User: This site poses a charge problem. The target surface is studded with arginines and a lysine, with only small greasy patches between them, so a binder has to answer positive charge and still find something to pack against. The target is a winged helix-turn-helix transcriptional regulator from the Terrabacteria group, and its sequence is MSNFSQRGPIRPPAAGQRGPARLASKHSSADESPGLLLWQVTNRWQAAQRAALKPFDLTHVQFVLLATLTWLGDGLITQKQLAQHSATDPMMTSQVLRTLEERGLICRGRHPTDARARTLSVTSSGAALANRAIVAVEGCDADFFKPLGHSSTQFTTQLRALRQHARRDERLPRHAAAAARSTAEGCDP
The binder is a 63-residue miniprotein, and the starting sequence is SKLEAFLDELDRIANDEAAMRALAADLARRGAPRLGRIVMKWFYEGYWEQDEFDRVADYLARQ

Predicted complex (target, then binder):
């Protein structure tokens, strides 16, 4: 009878019979590379956020764009500005916005004074969904970052510094943060 | 105006990538392939630079 719990020890390769050459990194291990750590941490964070968002039938990128629009309120933001703010690819942004509009969570309109631009607005349903989902997202964040303890503020400051360096000329209206708490405007049909 | 009607049509098909591509292809077949690319930019980015807007307006004025 075979033993299904049986695992023989993993044998290292014999000396002088190794496979491909070792990685020529300036770091002695992945634990010393901020880039590899960021990649690993981001993947785990993304998985946690996907699970937290599953009850709302939102992908993470759908939530980010919906929440950003809800935060900005009447900011008269274009698709290009939203993609830049969210650091998302323009084609992905367009595809996600189409899905959100098909679900009745946002709508698109023409800029009221600039015929060269379309604007985005969140519907009442979109804002309501974003406000329910943000509770789960922030709970997920609180749990995920809990090991940082009182270092959370420093971590946030460091993230802002990295973001500032990566995007050097992104601007949004100054009242956008204050508008994020208002109830959503209905779309103008 | 012809411009307003055109913008209304773009708004009507704003979520229909196949319809937007068909419009762009039709413009290309009618000798305005750059307008086709400008239409697809509108679909993906939601804005035009002034020269792009002017090109659309000029084309429509000649139709």
């Amino acid at each position: 009878m075979s033993n299904f719990s049986q695992r023989g020890p993993i044998r290292p390769p014999a000396a002088g019979q190794r496979g491909p050459a070792r990685l020529a990194s300036k770091h002695s291990s992945a634990d010393e590379s901020p880039g590899l750590l960021l990649w690993q941490v981001t993947n785990r964070w993304q998985a946690a956020q996907r699970a937290a968002l599953k009850p709302f039938d939102l992908t993470h990128v759908q939530f980010v764009l919906l929440a950003t629009l809800t935060w900005l309120g009447d900011g008269l933001i274009t698709q290009k500005q939203l993609a830049q703010h969210s650091a998302t690819d323009p084609m992905m942004t367009s595809q996600v916005l189409r899905t959100l509009e098909e679900r009745g969570l946002i709508c698109r309109g023409r800029h009221p004074t600039d015929a060269r631009a379309r604007t985005l607005s969140v519907t009442s349903s979109g804002a309501a969904l974003a406000n329910r989902a943000i509770v789960a997202v922030e709970g997920c964040d609180a749990d995920f970052f809990k090991p940082l303890g009182h270092s959370s503020t420093q971590f946030t400051t460091q993230l802002r510094a990295l973001r500032q360096h990566a995007r050097r000329d992104e601007r949004l209206p100054r009242h956008a943060a204050a508008a994020a708490r208002s109830t959503a405007e209905g779309c103008d049909p | 105006s012809k411009l307003e009607a055109f913008l209304d049509e773009l708004d009507r098909i704003a979520n229909d990538e196949a319809a937007m591509r068909a419009l762009a292809a039709d413009l290309a077949r009618r000798g305005a392939p750059r307008l086709g690319r400008i239409v697809m930019k509108w679909f993906y980015e939601g804005y035009w630079e002034q020269d792009e807007f002017d090109r659309v307006a000029d084309y429509l004025a000649r139709q």
How does it sit on the target before anything changes?

Reply: Two regions of the binder do the work. In helix 1, Asp8 and Asp11 form salt bridges with the target's Arg110, and Asn15, in the loop that follows, hydrogen-bonds to the target's Glu101 and Arg108 and packs against Arg98. The second region runs from the end of helix 3 through a loop into helix 4. There, Trp42, Tyr47 and Phe53 lie against target residues such as Lys80, Ala115, Arg116 and Ala117, while several backbone hydrogen bonds hold the loop in place. All of this is computed: the structures are models, and each verdict on binding is a prediction drawn from the modelled interface, not a measurement.

User: Start in helix 4. Phe53 packs on the target's Ala115 and Arg116. What does F53Y do?

Reply: The modelled interface barely changes, so the working design keeps Phe53. Tyr53 packs on the same two residues, Ala115 and Arg116. The added hydroxyl finds no partner of its own, which probably explains why it brings no gain.

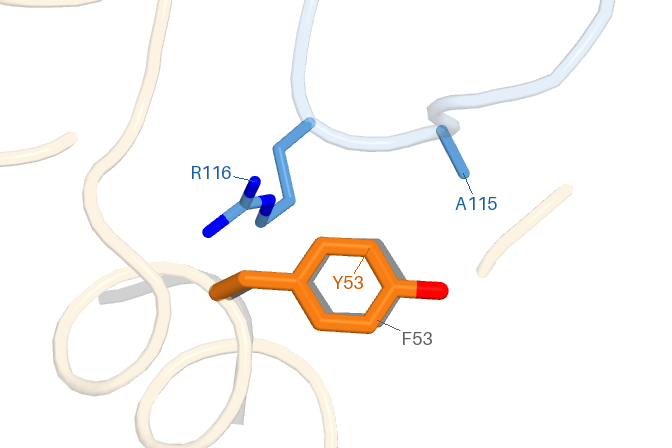
Close-up of F53Y with the target's Ala115 and Arg116; the old side chain is gray, the new one orange and the target's residues blue. Throughout, dashed lines are the polar contacts of just the one model drawn; the text counts only contacts that most of the models share.

User: Now helix 3. Phe43 touches the target mainly through its backbone, which hydrogen-bonds to Ser94. What about F43Y?

Reply: Again the modelled interface holds about level, and Phe43 stays. The backbone bond to Ser94 survives, and Tyr43 adds a hydrogen bond to the target's Arg98 and packs on it. Meanwhile the neighbouring Tyr44 loses its packing on Ser94. The gain and the loss may roughly offset each other.

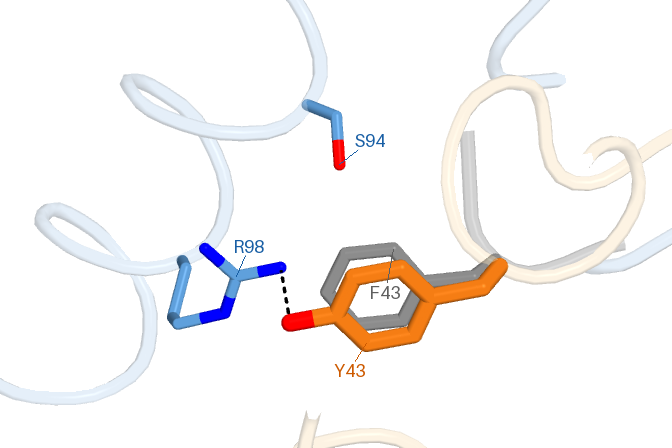
Close-up of F43Y with the target's Ser94 and Arg98.

User: Asn15 sits in the loop after helix 1, with polar contacts to Glu101 and Arg108. Suppose a large aromatic goes there: N15W?

Reply: With this replacement the modelled interface improves, and Trp15 joins the working design. The hydrogen bonds to Glu101 and Arg108 go, but the indole now packs on Ser94, Leu97, Arg98, Glu101, Arg108 and Leu120 of the target, and Trp15 hydrogen-bonds to Gln79. A broad aromatic surface probably suits this spot, where leucines lie among the arginines.

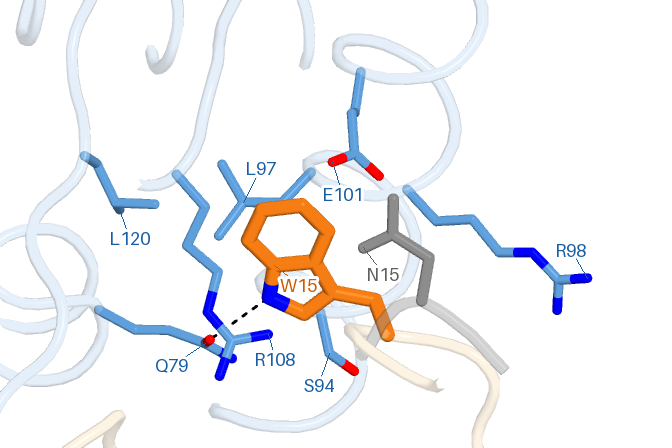
Close-up of N15W, with the old binder laid onto the new pose, and the target's Gln79, Ser94, Leu97, Arg98, Glu101, Arg108 and Leu120.

User: Next to that loop, Asp11 in helix 1 now has salt bridges to both Arg110 and Arg118. Does D11Q, similar in polarity but uncharged, do the same job?

Reply: The modelled interface deteriorates sharply, and Asp11 stays. The model no longer settles on a trustworthy placement for the variant, so there are no new contacts to compare. The likely reason is charge: glutamine is polar, but it can't form a salt bridge with either arginine.

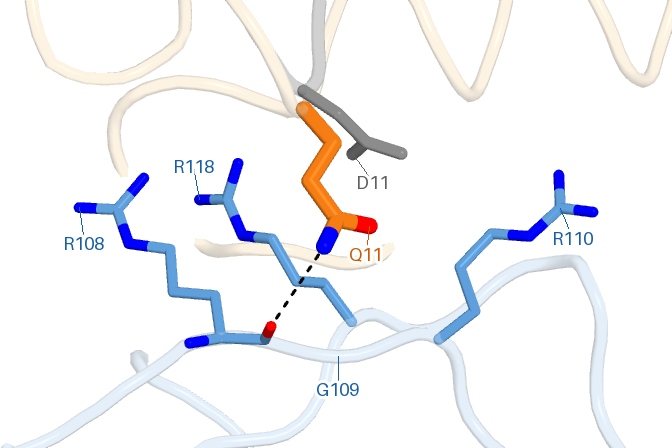
Close-up of D11Q with the target's Arg108, Gly109, Arg110 and Arg118.

User: Back to position 15. Lysine is long and flexible. How does W15K fare?

Reply: Much worse: the modelled interface loses a great deal, and Trp15 remains. Lys15 keeps only its packing on Glu101, and the contacts with Gln79, Ser94, Leu97, Arg98, Arg108 and Leu120 disappear. Some backbone hydrogen bonds in helix 3 shift or vanish too. Lysine lacks the aromatic surface and brings positive charge close to arginines, so both may count against it.

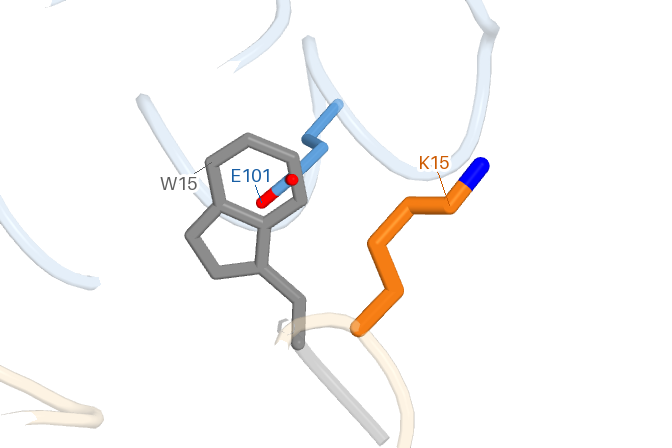
Close-up of W15K, with the old binder laid onto the new pose, and the target's Glu101.

User: And a small, rigid, uncharged residue at the same place, W15P?

Reply: The modelled interface deteriorates here as well, though less drastically than with lysine, and the tryptophan is kept. Pro15 makes only marginal contact with Arg98. Leu7 and Phe43 pick up some packing on Arg110 and Arg98, but this doesn't make up the difference. Proline is probably just too small to cover what the indole covers.

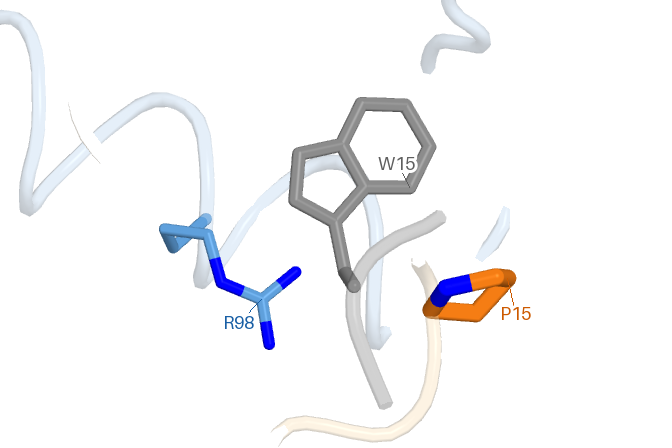
Close-up of W15P, with the old binder laid onto the new pose, and the target's Arg98.

User: Tyr44 in helix 3 packs on the target's Pro90 and Met91, and its backbone bonds to Gln79. What if the ring is cut away, as in Y44S?

Reply: Little moves: the modelled interface stays about as good, and Tyr44 is retained. Ser44 keeps the backbone hydrogen bond and still touches Pro90. It gives up Met91, but Glu17 and Phe43 of the binder now pack there. That compensation may be why losing a whole ring costs so little.

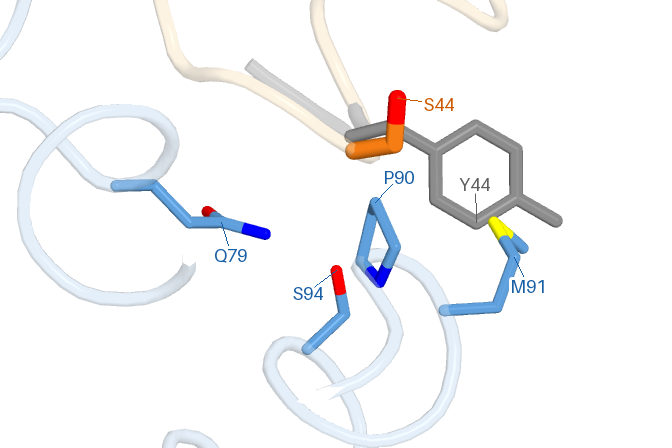
Close-up of Y44S with the target's Gln79, Pro90, Met91 and Ser94.

User: Asp16, beside Trp15, has a salt bridge with Arg98. Could a second aromatic help there, with D16Y?

Reply: The modelled interface suffers badly, and Asp16 is kept. No dependable placement emerges for this variant, so its contacts can't be read. Tyrosine can stack on an arginine but can't neutralise it, and the lost negative charge is a plausible cause.

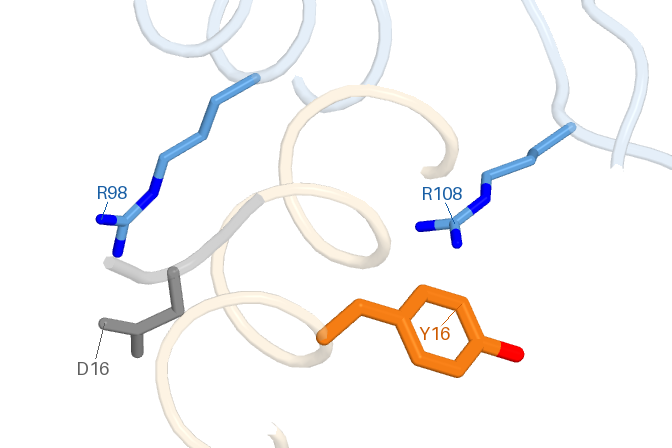
Close-up of D16Y, with the variant laid onto the earlier design's pose, and the target's Arg98 and Arg108.

User: If acids suit arginines, try one in helix 4. Gln50 hydrogen-bonds to Arg116. What does Q50D give?

Reply: Despite the appealing logic, the modelled interface deteriorates, and Gln50 stays. Asp50 does form the salt bridge with Arg116 in place of the hydrogen bond, and Ala14 gains a contact with Arg108. On paper that looks like a fair trade, so the contacts don't explain the loss. An extra salt bridge is no guarantee of a better prediction.

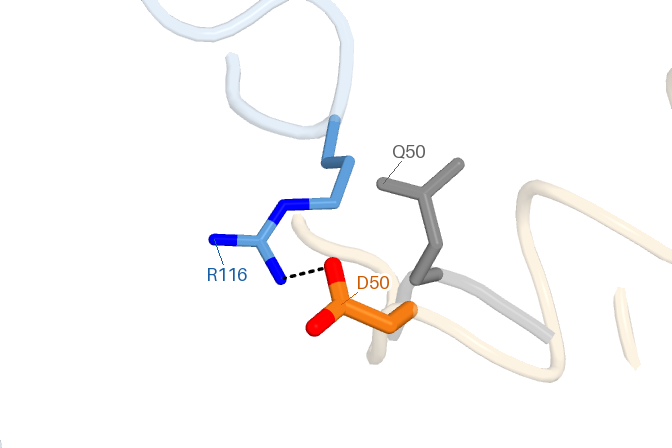
Close-up of Q50D with the target's Arg116.

User: Trp48 lies in the loop between helices 3 and 4, and its listed contact is a backbone pair with Arg116. Is the side chain free to become an acid, W48E?

Reply: It seems not: the modelled interface falls away steeply, and Trp48 remains. The variant has no reliable modelled pose. Since the recorded contact runs through the backbone, it doesn't show why the indole matters, and the cause stays open.

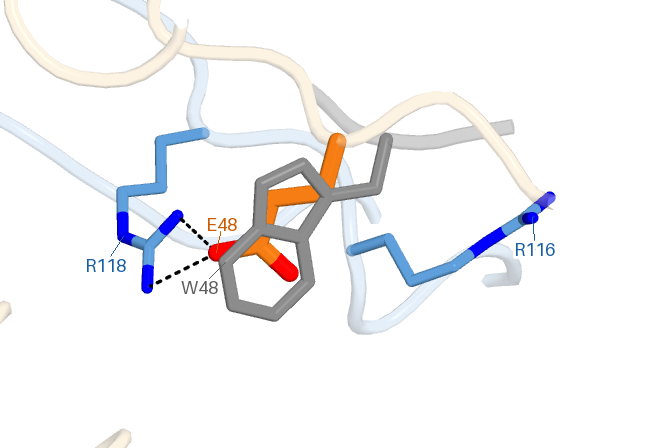
Close-up of W48E with the target's Arg116 and Arg118.

User: Return to Asp11. D11A removes the charge and nearly all of the side chain. What happens?

Reply: The modelled interface collapses much as it does with glutamine, and Asp11 stays. Once more no credible placement is found. Two uncharged residues, one polar and one small, both fail in the prediction, which strengthens the inference that the negative charge facing Arg110 and Arg118 is what counts.

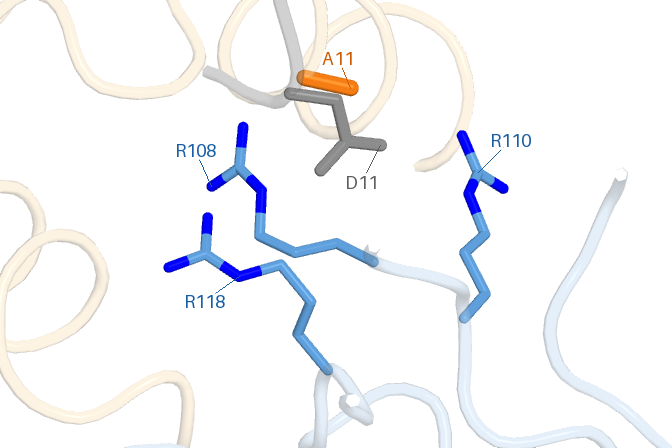
Close-up of D11A with the target's Arg108, Arg110 and Arg118.

User: F43Y was tried before Trp15 was in place. Phe43 now has a backbone bond to Gln79 and packs on Ser94. Does the same replacement behave differently?

Reply: This time the modelled interface improves, and Tyr43 enters the working design. The backbone of residue 43 now bonds to both Gln79 and Ser94, and the ring still packs on Ser94. Tyr47 loses its contacts with Lys80 along the way. The extra backbone bond may contribute, but the clearer point is that the surroundings, now including Trp15, affect what a replacement is worth.

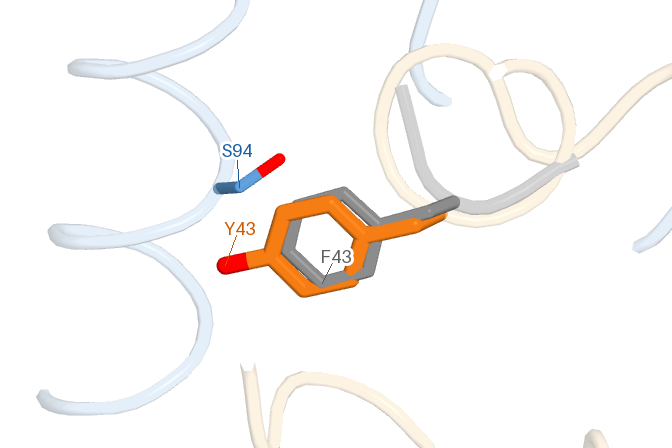
Close-up of F43Y with the target's Ser94.

User: That leaves Tyr47, in the loop after helix 3, packing on Arg116 and Ala117 with Lys80 nearby. What about Y47E?

Reply: The modelled interface improves again, and Glu47 is carried forward. It hydrogen-bonds to the target's Thr78 and packs on Thr78, Lys80 and Ala117, while Trp42 gains a contact with Ala117. The packing on Arg116 is lost. An acidic side chain is a natural neighbour for a lysine, which probably helps.

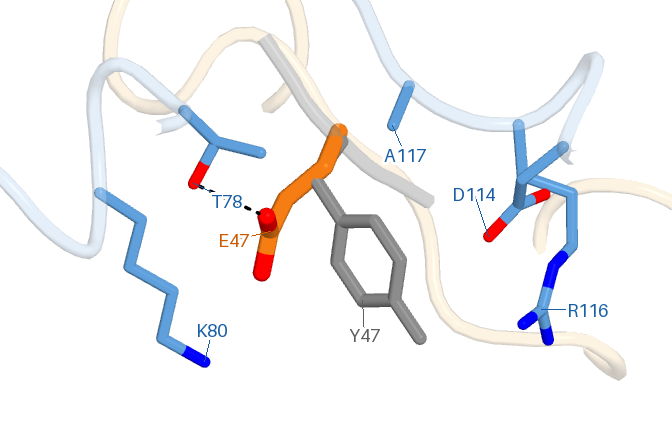
Close-up of Y47E with the target's Thr78, Lys80, Asp114, Arg116 and Ala117.

User: Tyr44 once more. Does its hydroxyl matter, or would Y44F serve equally well?

Reply: It serves about equally: the modelled interface is essentially unchanged, so Tyr44 is kept. Phe44 holds the backbone bond to Gln79 and the packing on Pro90 and Met91. Nearby, Glu45 gains a backbone bond to Gln79 as Tyr43 loses its own to Ser94. The hydroxyl appears dispensable.

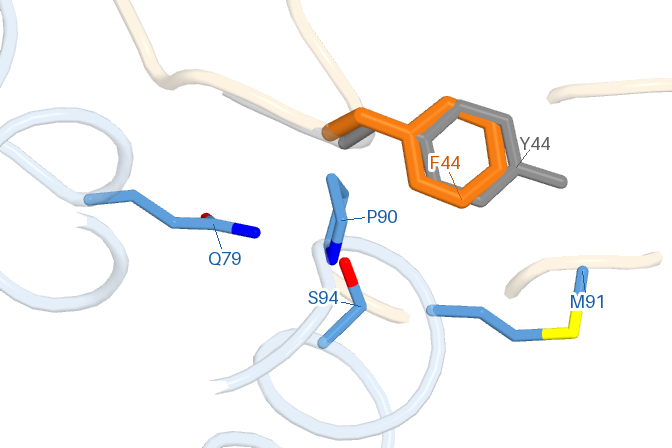
Close-up of Y44F with the target's Gln79, Pro90, Met91 and Ser94.

User: Then a small polar residue, Y44N?

Reply: Here the modelled interface deteriorates, and the tyrosine stays. Asn44 retains the backbone bond to Gln79 but packs on neither Pro90 nor Met91. Serine, tried in an earlier background, still reached Pro90. Losing all of the nonpolar packing is the likely cost.

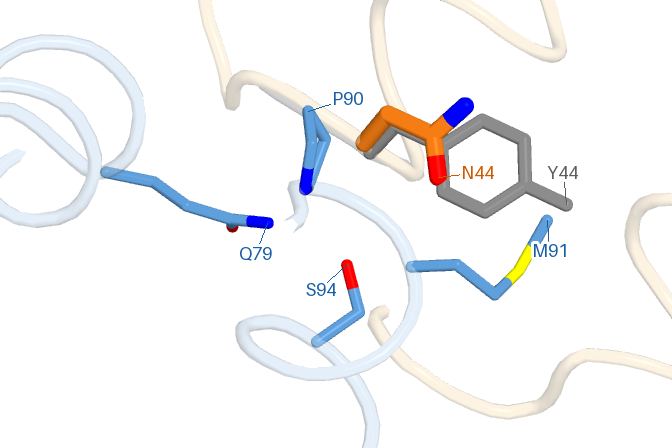
Close-up of Y44N with the target's Gln79, Pro90, Met91 and Ser94.

User: And position 47 with the largest aromatic, E47W?

Reply: A large setback: the modelled interface deteriorates heavily, and Glu47 remains. Trp47 still packs on Lys80 and Ala117 but loses both contacts with Thr78. Trp15, some way off, also loses its bond to Gln79 and its packing on Ser94 and Ile106. Bulk without negative charge seems a poor fit beside this lysine.

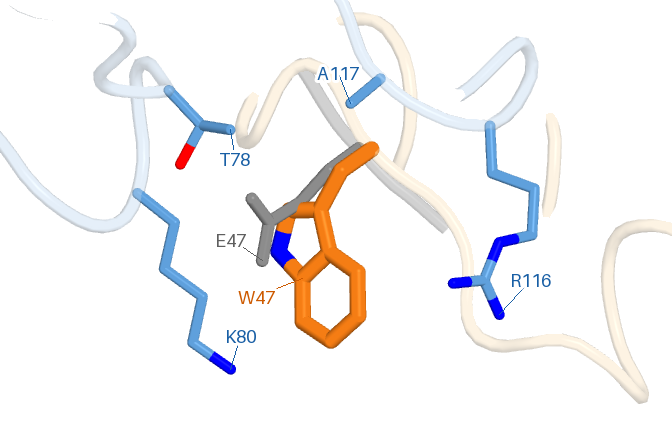
Close-up of E47W with the target's Thr78, Lys80, Arg116 and Ala117.

User: Which design stands at the end?

Reply: The one carrying N15W/F43Y/Y47E, whose modelled interface is far better than the starting one. The final sequence is SKLEAFLDELDRIAWDEAAMRALAADLARRGAPRLGRIVMKWYYEGEWEQDEFDRVADYLARQ

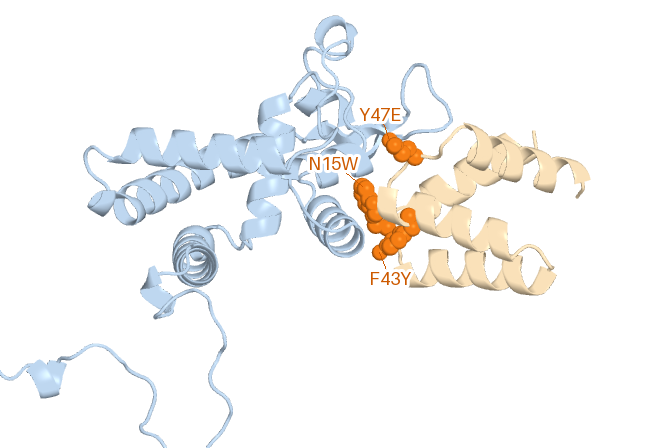
The whole final complex, with the target in pale blue, the binder in pale orange and the side chains that differ from the start as orange spheres.

User: So what does this target want from a binder?

Reply: The predictions favor acids in helix 1 and the loop after it. Asp11 faces Arg110 and Arg118, and neither glutamine nor alanine replaces it; Asp16, near Arg98, doesn't tolerate tyrosine. Between them, position 15 calls for a broad aromatic: tryptophan is predicted to beat asparagine, lysine and proline, packing among Leu97, Leu120 and the arginines.

In helix 3, position 44 needs some contact with Pro90 more than it needs a hydroxyl. Tyrosine and phenylalanine rank alike, serine holds up, and asparagine, which loses that contact, does not. Tyrosine at 43 helps only once Trp15 is present, so its value depends on context. At 47, by Thr78 and Lys80, glutamate is favored over tyrosine, and tryptophan is strongly disfavored.

Around Arg116, caution pays. Trp48 and Gln50 are best left alone, although the contacts don't say why, and Phe53 gains nothing from a hydroxyl. Avoid removing acids that face arginines, placing a lysine among them, or assuming that every new salt bridge will help.